# Mutating a minibinder against a C1q domain-containing protein

The target was a C1q domain-containing protein from a marine sediment metagenome.

Target sequence: MATIDELTEVVTQLVDENKKLRQSMLKLTRRRQKDPRISLLTTSFDIEDAVFPPTVRVTNGAQAILHDTLTVLTFSTETWDTDNMHSTSTNTGRLVATTAGKYRYSAHVRIDAHGTGFRILRIRANGSTVYQQIIVNDTPNDAVDMEITGAIELAATEYIELQFYQNSTITRNTETTSGGTSFCMEWIAP

Starting binder: VKTDEEEDEEAFRELIKKLKKVMKKGKAKGKSPEEIQRDFQEVMDDFLEAERRRYEERRARRQ

Predicted structure:
Amino acid sequence: MATIDELTEVVTQLVDENKKLRQSMLKLTRRRQKDPRISLLTTSFDIEDAVFPPTVRVTNGAQAILHDTLTVLTFSTETWDTDNMHSTSTNTGRLVATTAGKYRYSAHVRIDAHGTGFRILRIRANGSTVYQQIIVNDTPNDAVDMEITGAIELAATEYIELQFYQNSTITRNTETTSGGTSFCMEWIAP
Amino acid sequence: VKTDEEEDEEAFRELIKKLKKVMKKGKAKGKSPEEIQRDFQEVMDDFLEAERRRYEERRARRQ
């Protein structure tokens, strides 16, 4: 039969292991494991997110944009991706909110000079919602750098995409110079 | 009955049609590129307002 001293020793060991577990969970920085015990550390989770916010930045080389065709921009290169917010193989145009929250986003697209038509750059949410868009008239003499920035609240698994449209009567590539094509988002608050 | 995807494609084509008209009429009236750009922005803003209403309607249907 267990003595009081033996039970005290077991309880002391359990308290010590619980402390070590809590310290290990607090040291899990921003990997966002799907373990329910990590979810129970909501106060610690908020502090860790403030120190190590989820962030992703993606780029691509030239992408052909057909005349009069709304095109989802795709990204083959990850500059960084802290929380598996992007894939280089499946739906490569999406930035996914692995963690729910408020996100700041920004995008840059460059296209060469052309004297005909116009260009539209759009933020589309969840495959359907046009959240933000800008338009630029054609510029016969100068390349155009189109930039869009904003903030959006996303539930876990929700995502944003860039769409680009041009109607200059020919196929045109996005440019690779002066920052080329880039897209990023960063968690800023719950 | 139209699907959400069919509605989205129609809305986009209507937007492009309006923007083409703005450009054509603006050039015919001798508007500057800057004036045409401002007219574009008015069409774009109206489109976004309609998109927000459509989004809210779709969200209400799922609740």
């Amino acid at each position: 039969m267990a003595t009081i001293d033996e039970l005290t020793e077991v309880v002391t060991q359990l308290v010590d292991e619980n402390k070590k577990l809590r310290q290990s969970m607090l040291k899990l920085t921003r990997r966002r494991q799907k373990d329910p015990r990590i979810s129970l550390l909501t106060t610690s989770f908020d502090i860790e997110d403030a120190v190590f916010p989820p962030t992703v930045r993606v780029t691509n080389g030239a992408q052909a944009i057909l005349h009069d065709t709304l095109t989802v921009l795709t990204f083959s290169t990850e500059t960084w991706d802290t929380d598996n917010m992007h894939s280089t193989s499946t739906n490569t145009g999406r930035l996914v909110a692995t963690t729910a929250g408020k996100y700041r986003y920004s995008a840059h697209v460059r296209i060469d000079a052309h004297g005909t038509g116009f260009r539209i750059l759009r933020i589309r949410a969840n495959g359907s919602t046009v959240y933000q868009q800008i338009i630029v008239n054609d510029t016969p003499n100068d390349a155009v750098d189109m930039e869009i920035t904003g903030a959006i609240e996303l539930a876990a698994t929700e995502y944003i995409e860039l769409q680009f449209y041009q109607n200059s009567t020919i196929t045109r590539n996005t440019e690779t110079t002066s920052g080329g094509t880039s897209f990023c988002m960063e968690w800023i608050a719950p | 009955v139209k699907t959400d995807e069919e509605e989205d494609e129609e809305a986009f084509r209507e937007l492009i049609k309006k923007l083409k008209k703005v450009m054509k009429k603006g050039k015919a009236k001798g508007k500057s590129p800057e004036e045409i750009q401002r007219d574009f922005q008015e069409v774009m803003d109206d489109f976004l307002e309609a998109e927000r209403r459509r989004y809210e309607e779709r969200r209400a249907r799922r609740q």

All structures and binding changes described here were predicted by computation, and none was measured in the lab.

## F12W and I16M

With F12W and I16M introduced, the binder's predicted affinity for the target fell. Both positions lay in the binder's first helix. F12 had rested against target L70, R122 and Y165, and the larger tryptophan also reached I120. M16 kept the isoleucine's partners, target F118 and Y165, while binder D8 gained a salt bridge to target R124. These contacts did not explain the decline, and the starting design remained the incumbent, the best so far.

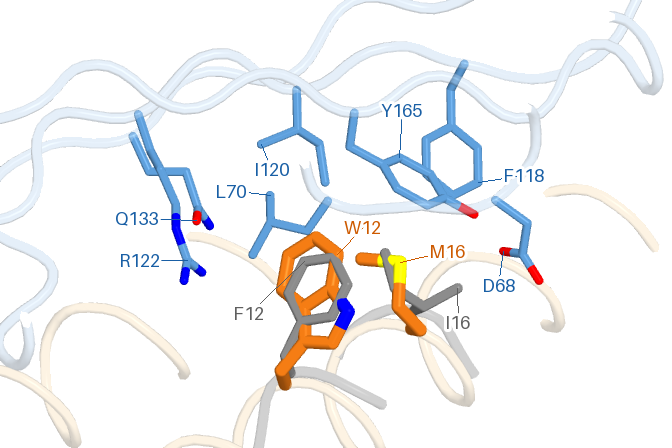
F12W and I16M near target L70, F118, I120, R122 and Y165, with old side chains gray, new ones orange and target residues blue. These views use one predicted model apiece and draw its polar contacts as dashes; a bond that most other predictions lack is treated as absent in the text.

## I16M

Against the target, the I16M mutant was predicted to perform far worse than the incumbent. No reliable bound arrangement emerged, so there were no new contacts to inspect. Methionine is longer and more flexible than isoleucine, and may have fitted poorly against target F118 and Y165. Curiously, the loss had been milder alongside F12W.

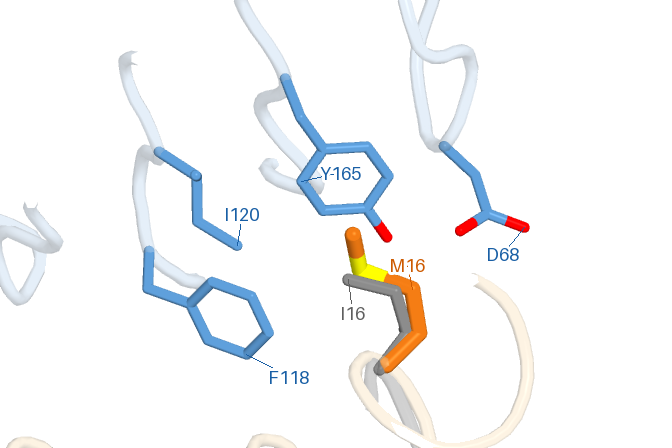
I16M laid onto the earlier design's pose, near target F118, I120 and Y165.

## K20N and E51Q

What K20N with E51Q did to modelled binding was improve it, and this mutant became the incumbent. In the first helix, K20 had leaned against target F118, whereas N20 hydrogen-bonded to N167 in a target loop. In the second helix, Q51 kept the glutamate's contact with target V130 but shed its charge. Binder M44 lost touch with target I134. Either the new hydrogen bond or a neutral group beside a hydrophobic valine could have helped, and the pair could not be separated.

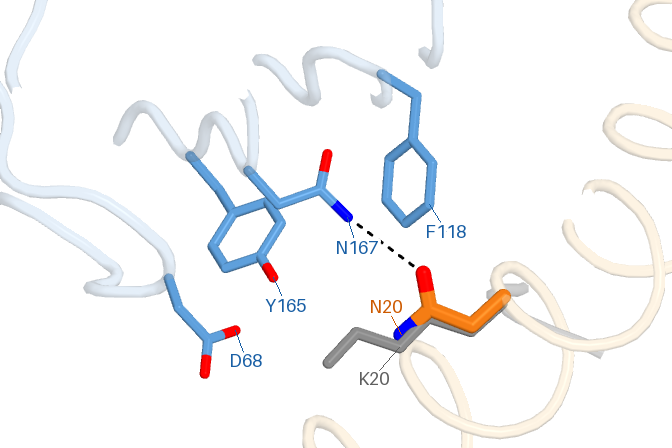
K20N with target F118, Y165 and N167.

## Q51L and R58Q

The next mutations were Q51L and R58Q, and the binder's predicted hold on the target became much looser. L51 still lay against target V130. Farther along the second helix, R58 had hydrogen-bonded to the backbone of target S128, while Q58 bonded to T129 instead. Binder D8 gained salt bridges to target R122 and R124. Leucine beside valine looked reasonable, and nothing in the contacts accounted for so large a loss or showed which mutation caused it.

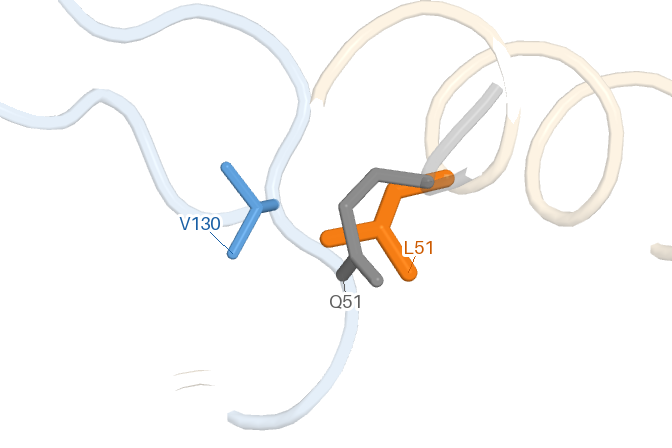
Q51L beside target V130.

## N20I

Following N20I, predicted affinity decreased sharply relative to the incumbent, and the binder could not be placed with confidence. Isoleucine cannot make the asparagine's hydrogen bond to target N167. The earlier lysine had also lacked that bond yet allowed a defined complex, so the branched, nonpolar side chain was probably a poor match in itself.

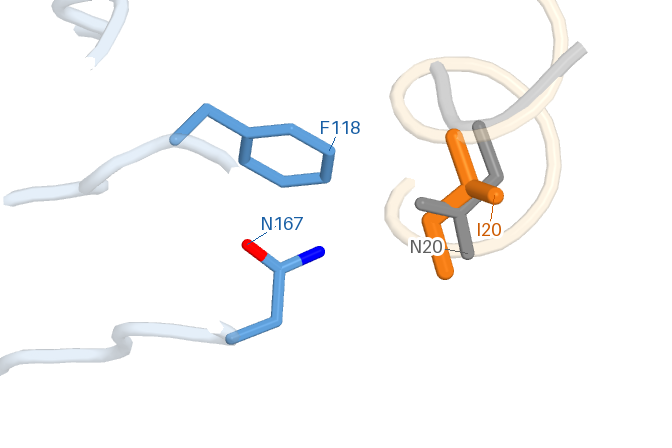
N20I laid onto the earlier design's pose, near target F118 and N167.

## I16V

In silico, the I16V mutant's affinity was on par with the incumbent's, and isoleucine was retained. The shorter valine kept target Y165 but lost F118, while binder F12 picked up target I120. Together with I16M, this suggested that the site preferred a compact, branched side chain and accepted shortening more readily than lengthening.

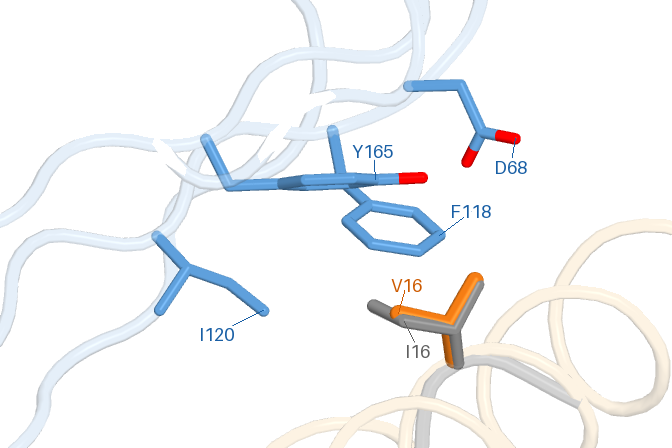
I16V near target F118, I120 and Y165.

## F12Y

With F12Y introduced, predicted affinity fell steeply, and no trustworthy complex was obtained. Tyrosine only adds a hydroxyl to the ring that had sat among target L70, R122 and Y165. That group may have been crowded, or shielded from water without a suitable partner.

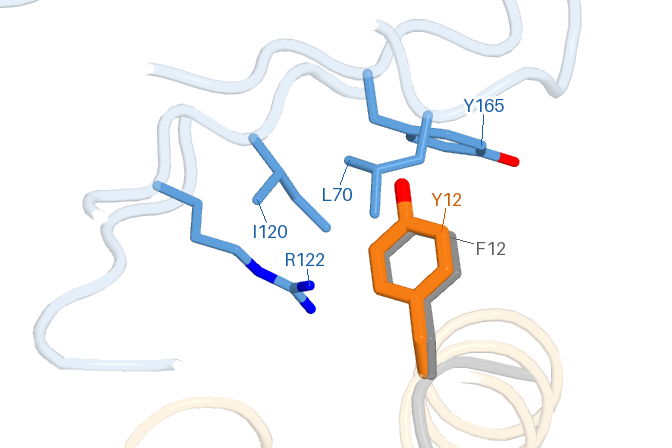
F12Y laid onto the earlier design's pose, near target L70, R122 and Y165.

## F40Y and Y55V

The mutant carrying F40Y and Y55V, both in the second helix, was predicted to perform worse than the incumbent. Y40 preserved the phenylalanine's contacts with target F118, I135 and N137. Y55 had covered target T129 and Y131, but valine only grazed T129. Binder M44 regained target I134, while binder R58 and R62 lost their links to target S128 and E158. Removing the ring at 55 may have loosened this end of the helix, though the mutation was not isolated.

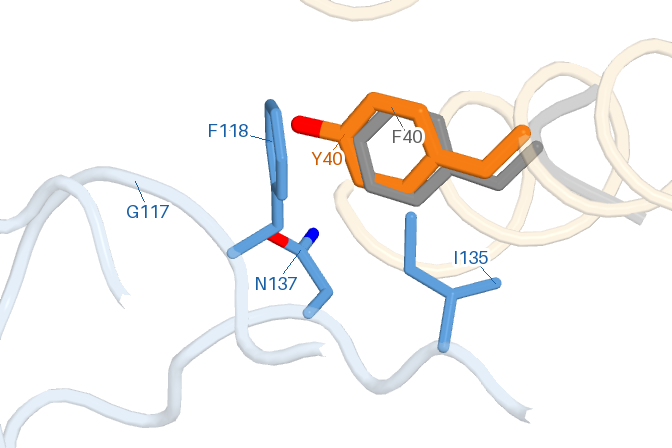
F40Y with target G117, F118, I135 and N137.

## K27L

What K27L did to modelled binding was reduce it greatly, leaving the binder's position uncertain. K27, in the first helix, had merely brushed G115 in a target loop. So faint a contact did not explain the size of the loss.

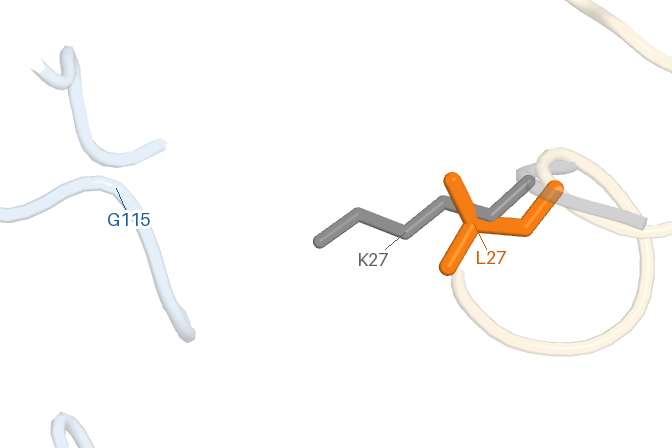
K27L laid onto the earlier design's pose, near target G115.

## L19V and R58F

Under L19V and R58F, the predicted hold on the target was looser. In the first helix, V19 still met the leucine's partners, target F118 and I135. F58 gave up the arginine's hydrogen bond to the target S128 backbone and found no lasting partner. Elsewhere, binder D8 reached target R122 and S128, and binder F12 reached target I120. A less snug valine or the lost bond could have been responsible.

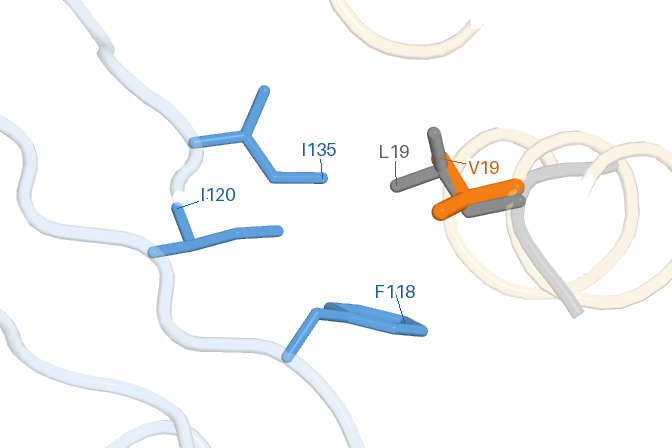
L19V near target F118, I120 and I135.

## M44N

Following M44N, predicted affinity increased, and this mutant became the incumbent, with N20 and Q51 carried forward. M44, in the second helix, had lain against target I120, Q133 and I135. Asparagine gave up I120 and kept I135, while hydrogen-bonding to both the backbone and side chain of Q133. A small amide can pair with exposed backbone groups on a strand, which methionine cannot do well. This probably outweighed the lost contacts, which included binder F12 with target R122 and binder R58 with target S128.

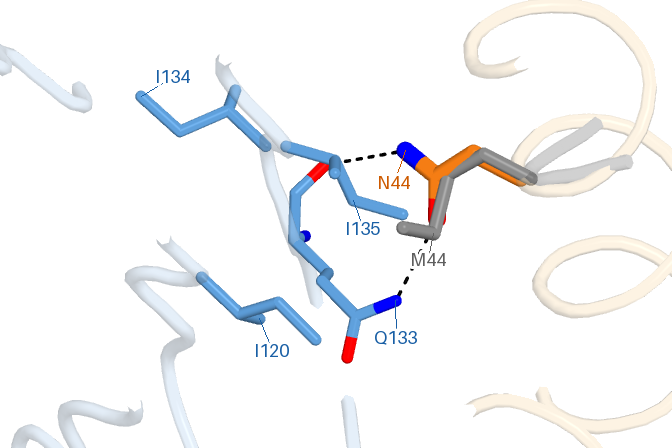
M44N with target I120, Q133, I134 and I135.

## K27Y

In silico, the K27Y mutant's affinity matched that of the incumbent, which stayed in place. K27 now formed a salt bridge with D138 in a target loop, and tyrosine lost it without settling on another partner. The charge therefore appeared dispensable here, leaving the poor result for leucine, on the earlier background, unexplained.

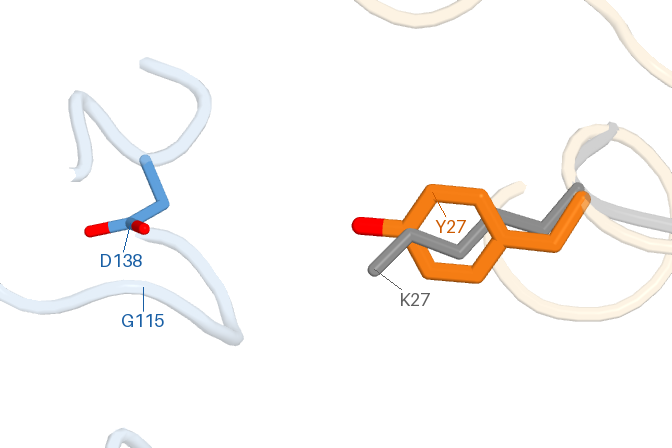
K27Y near target G115 and D138.

## R13Y

With R13Y introduced, predicted affinity held steady, and the mutation was not kept. From the first helix, R13 had formed a salt bridge with target D68 and a hydrogen bond to its backbone. Y13 made no persistent contact, though binder F12 gained target I120. Exposed charge pairs compete with water, which may be why this one seemed to contribute little.

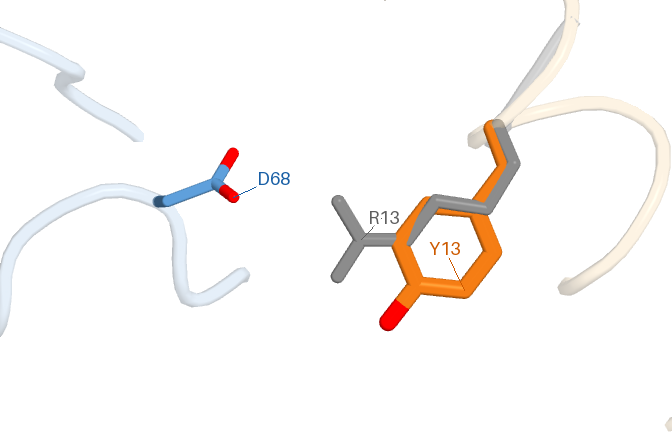
R13Y near target D68.

## F12A

The F12A mutant was predicted to perform on par with the incumbent, which was retained. F12 had contacted target L70 and Y165, whereas alanine only skimmed L70 and R122. Binder I16 lost target F118, and binder K27 lost target D138. In exchange, binder E5 and R58 engaged target S128, and binder Y55 hydrogen-bonded to the target E153 backbone. The ring seemed unnecessary, perhaps because these shifts compensated for it.

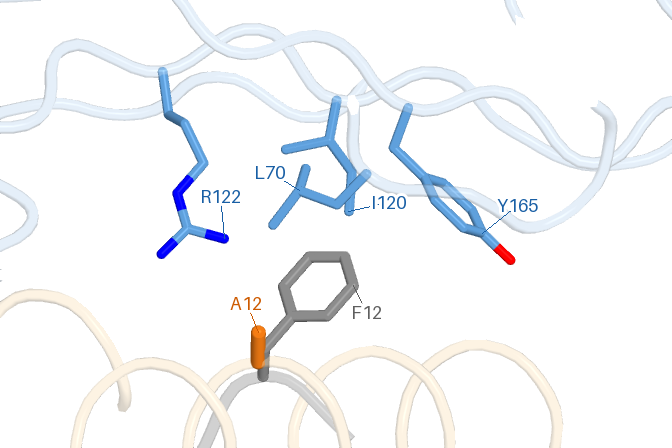
F12A near target L70, I120, R122 and Y165.

## F12Y and L15H

What F12Y with L15H did to modelled binding was reduce it markedly. Y12 kept the contacts with target L70 and Y165. One helical turn away, L15 had lightly touched target I120, Q133 and I135, and histidine instead hydrogen-bonded to Q133. F12Y alone had already fared very badly on an earlier background, so tyrosine was a plausible cause, and the histidine's own effect remained unknown.

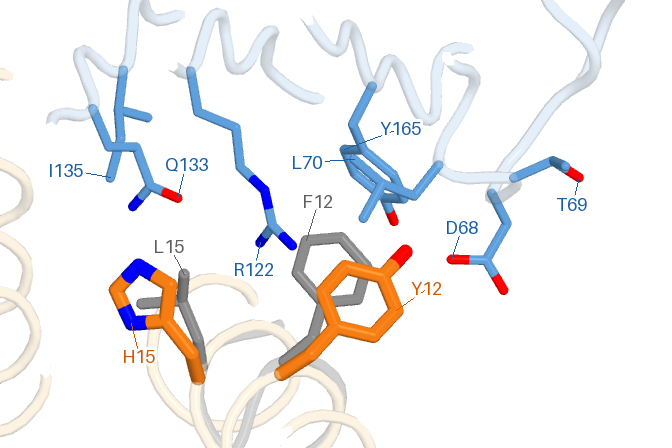
F12Y and L15H near target L70, R122, Q133, I135 and Y165.

## F40Y

Under F40Y alone, the predicted hold was neither tighter nor looser, and phenylalanine stayed. The ring still met target F118, I135 and N137, although binder M23 lost target F118 and binder Q51 lost target V130. This site apparently had room for a hydroxyl. That pointed to Y55V as the cause of the earlier pair's decline, with the caveat that the background had since changed.

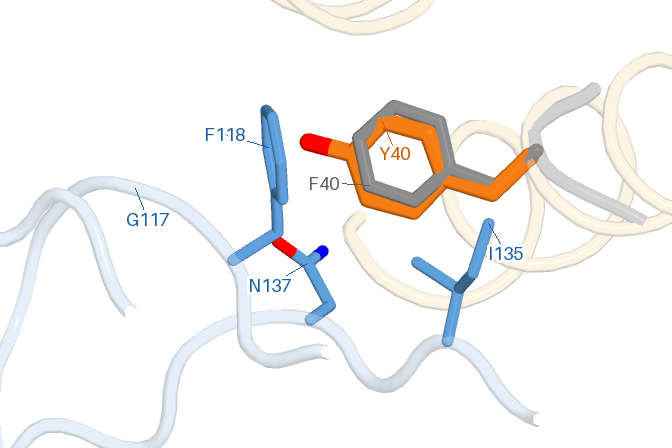
F40Y with target G117, F118, I135 and N137.

## N44I

Following N44I, predicted affinity decreased greatly. Isoleucine still touched target Q133 and I135 but could not hydrogen-bond to Q133. New links from binder R58 to target S128 and from binder R59 to target E158 did not compensate. Both methionine and isoleucine had now trailed asparagine, supporting the inference that polar pairing mattered more here than hydrophobic bulk.

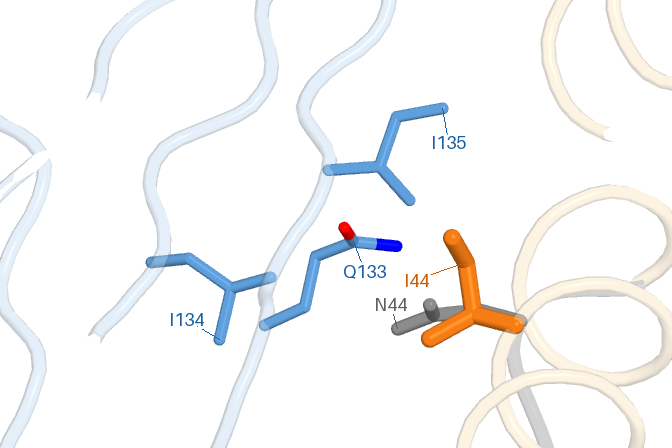
N44I with target Q133, I134 and I135.

## Y55F

In silico, the Y55F mutant's affinity was level with the incumbent's, so tyrosine was retained. Phenylalanine kept target T129 and Y131 and added A125 and I152, while binder R58 regained the target S128 backbone. The hydroxyl seemed expendable as long as the ring remained, and the wider contact brought no evident gain.

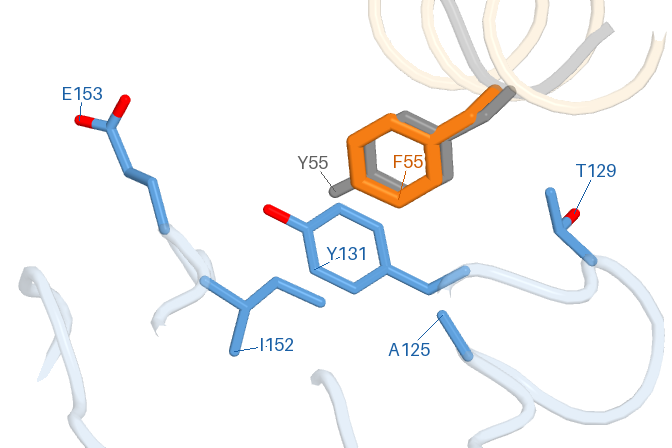
Y55F with target A125, T129, Y131, I152 and E153.

## What the predictions favor against this target

The best design carried K20N, M44N and E51Q. It was predicted to bind far better than the starting design, with a confidently modelled interface.

Final binder: VKTDEEEDEEAFRELIKKLNKVMKKGKAKGKSPEEIQRDFQEVNDDFLEAQRRRYEERRARRQ

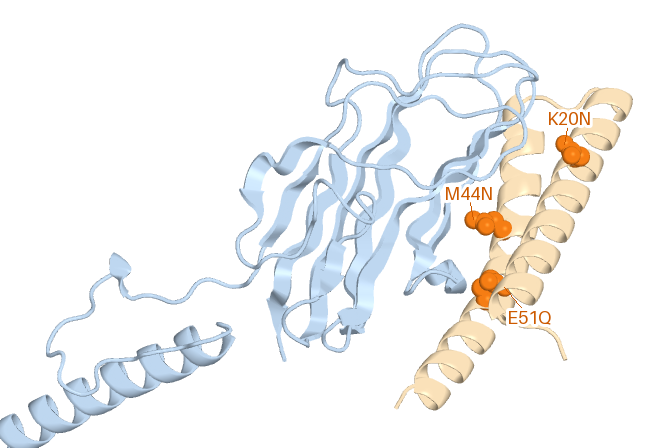
The whole final complex, with the target pale blue, the binder pale orange and side chains that differ from the start as orange spheres.

The predictions favored a hydrophobic center flanked by well-placed amides. Binder I16, L19, M23 and F40 surrounded target F118, with L19 and F40 also covering I135. Along the target's strand, binder F47 and L48 met Q133, and binder Q37 bonded to the backbone of I135 and N137, although these three binder positions were never varied.

The clearest preference was asparagine at binder position 44, paired with target Q133. Asparagine at 20, facing target N167, and glutamine at 51, beside target V130, were favored as a pair. Position 16 suited isoleucine or valine, and positions 40 and 55 accepted either phenylalanine or tyrosine. Position 12 tolerated alanine but appeared to resist anything larger than phenylalanine. The salt bridges from binder R13 and K27 could each be given up for tyrosine at little predicted cost.

The predictions argued against isoleucine at 20 or 44, methionine at 16, tyrosine at 12 and leucine at 27. Less certainly, because these mutations came only in pairs, they also discouraged removing the ring at 55 or replacing R58.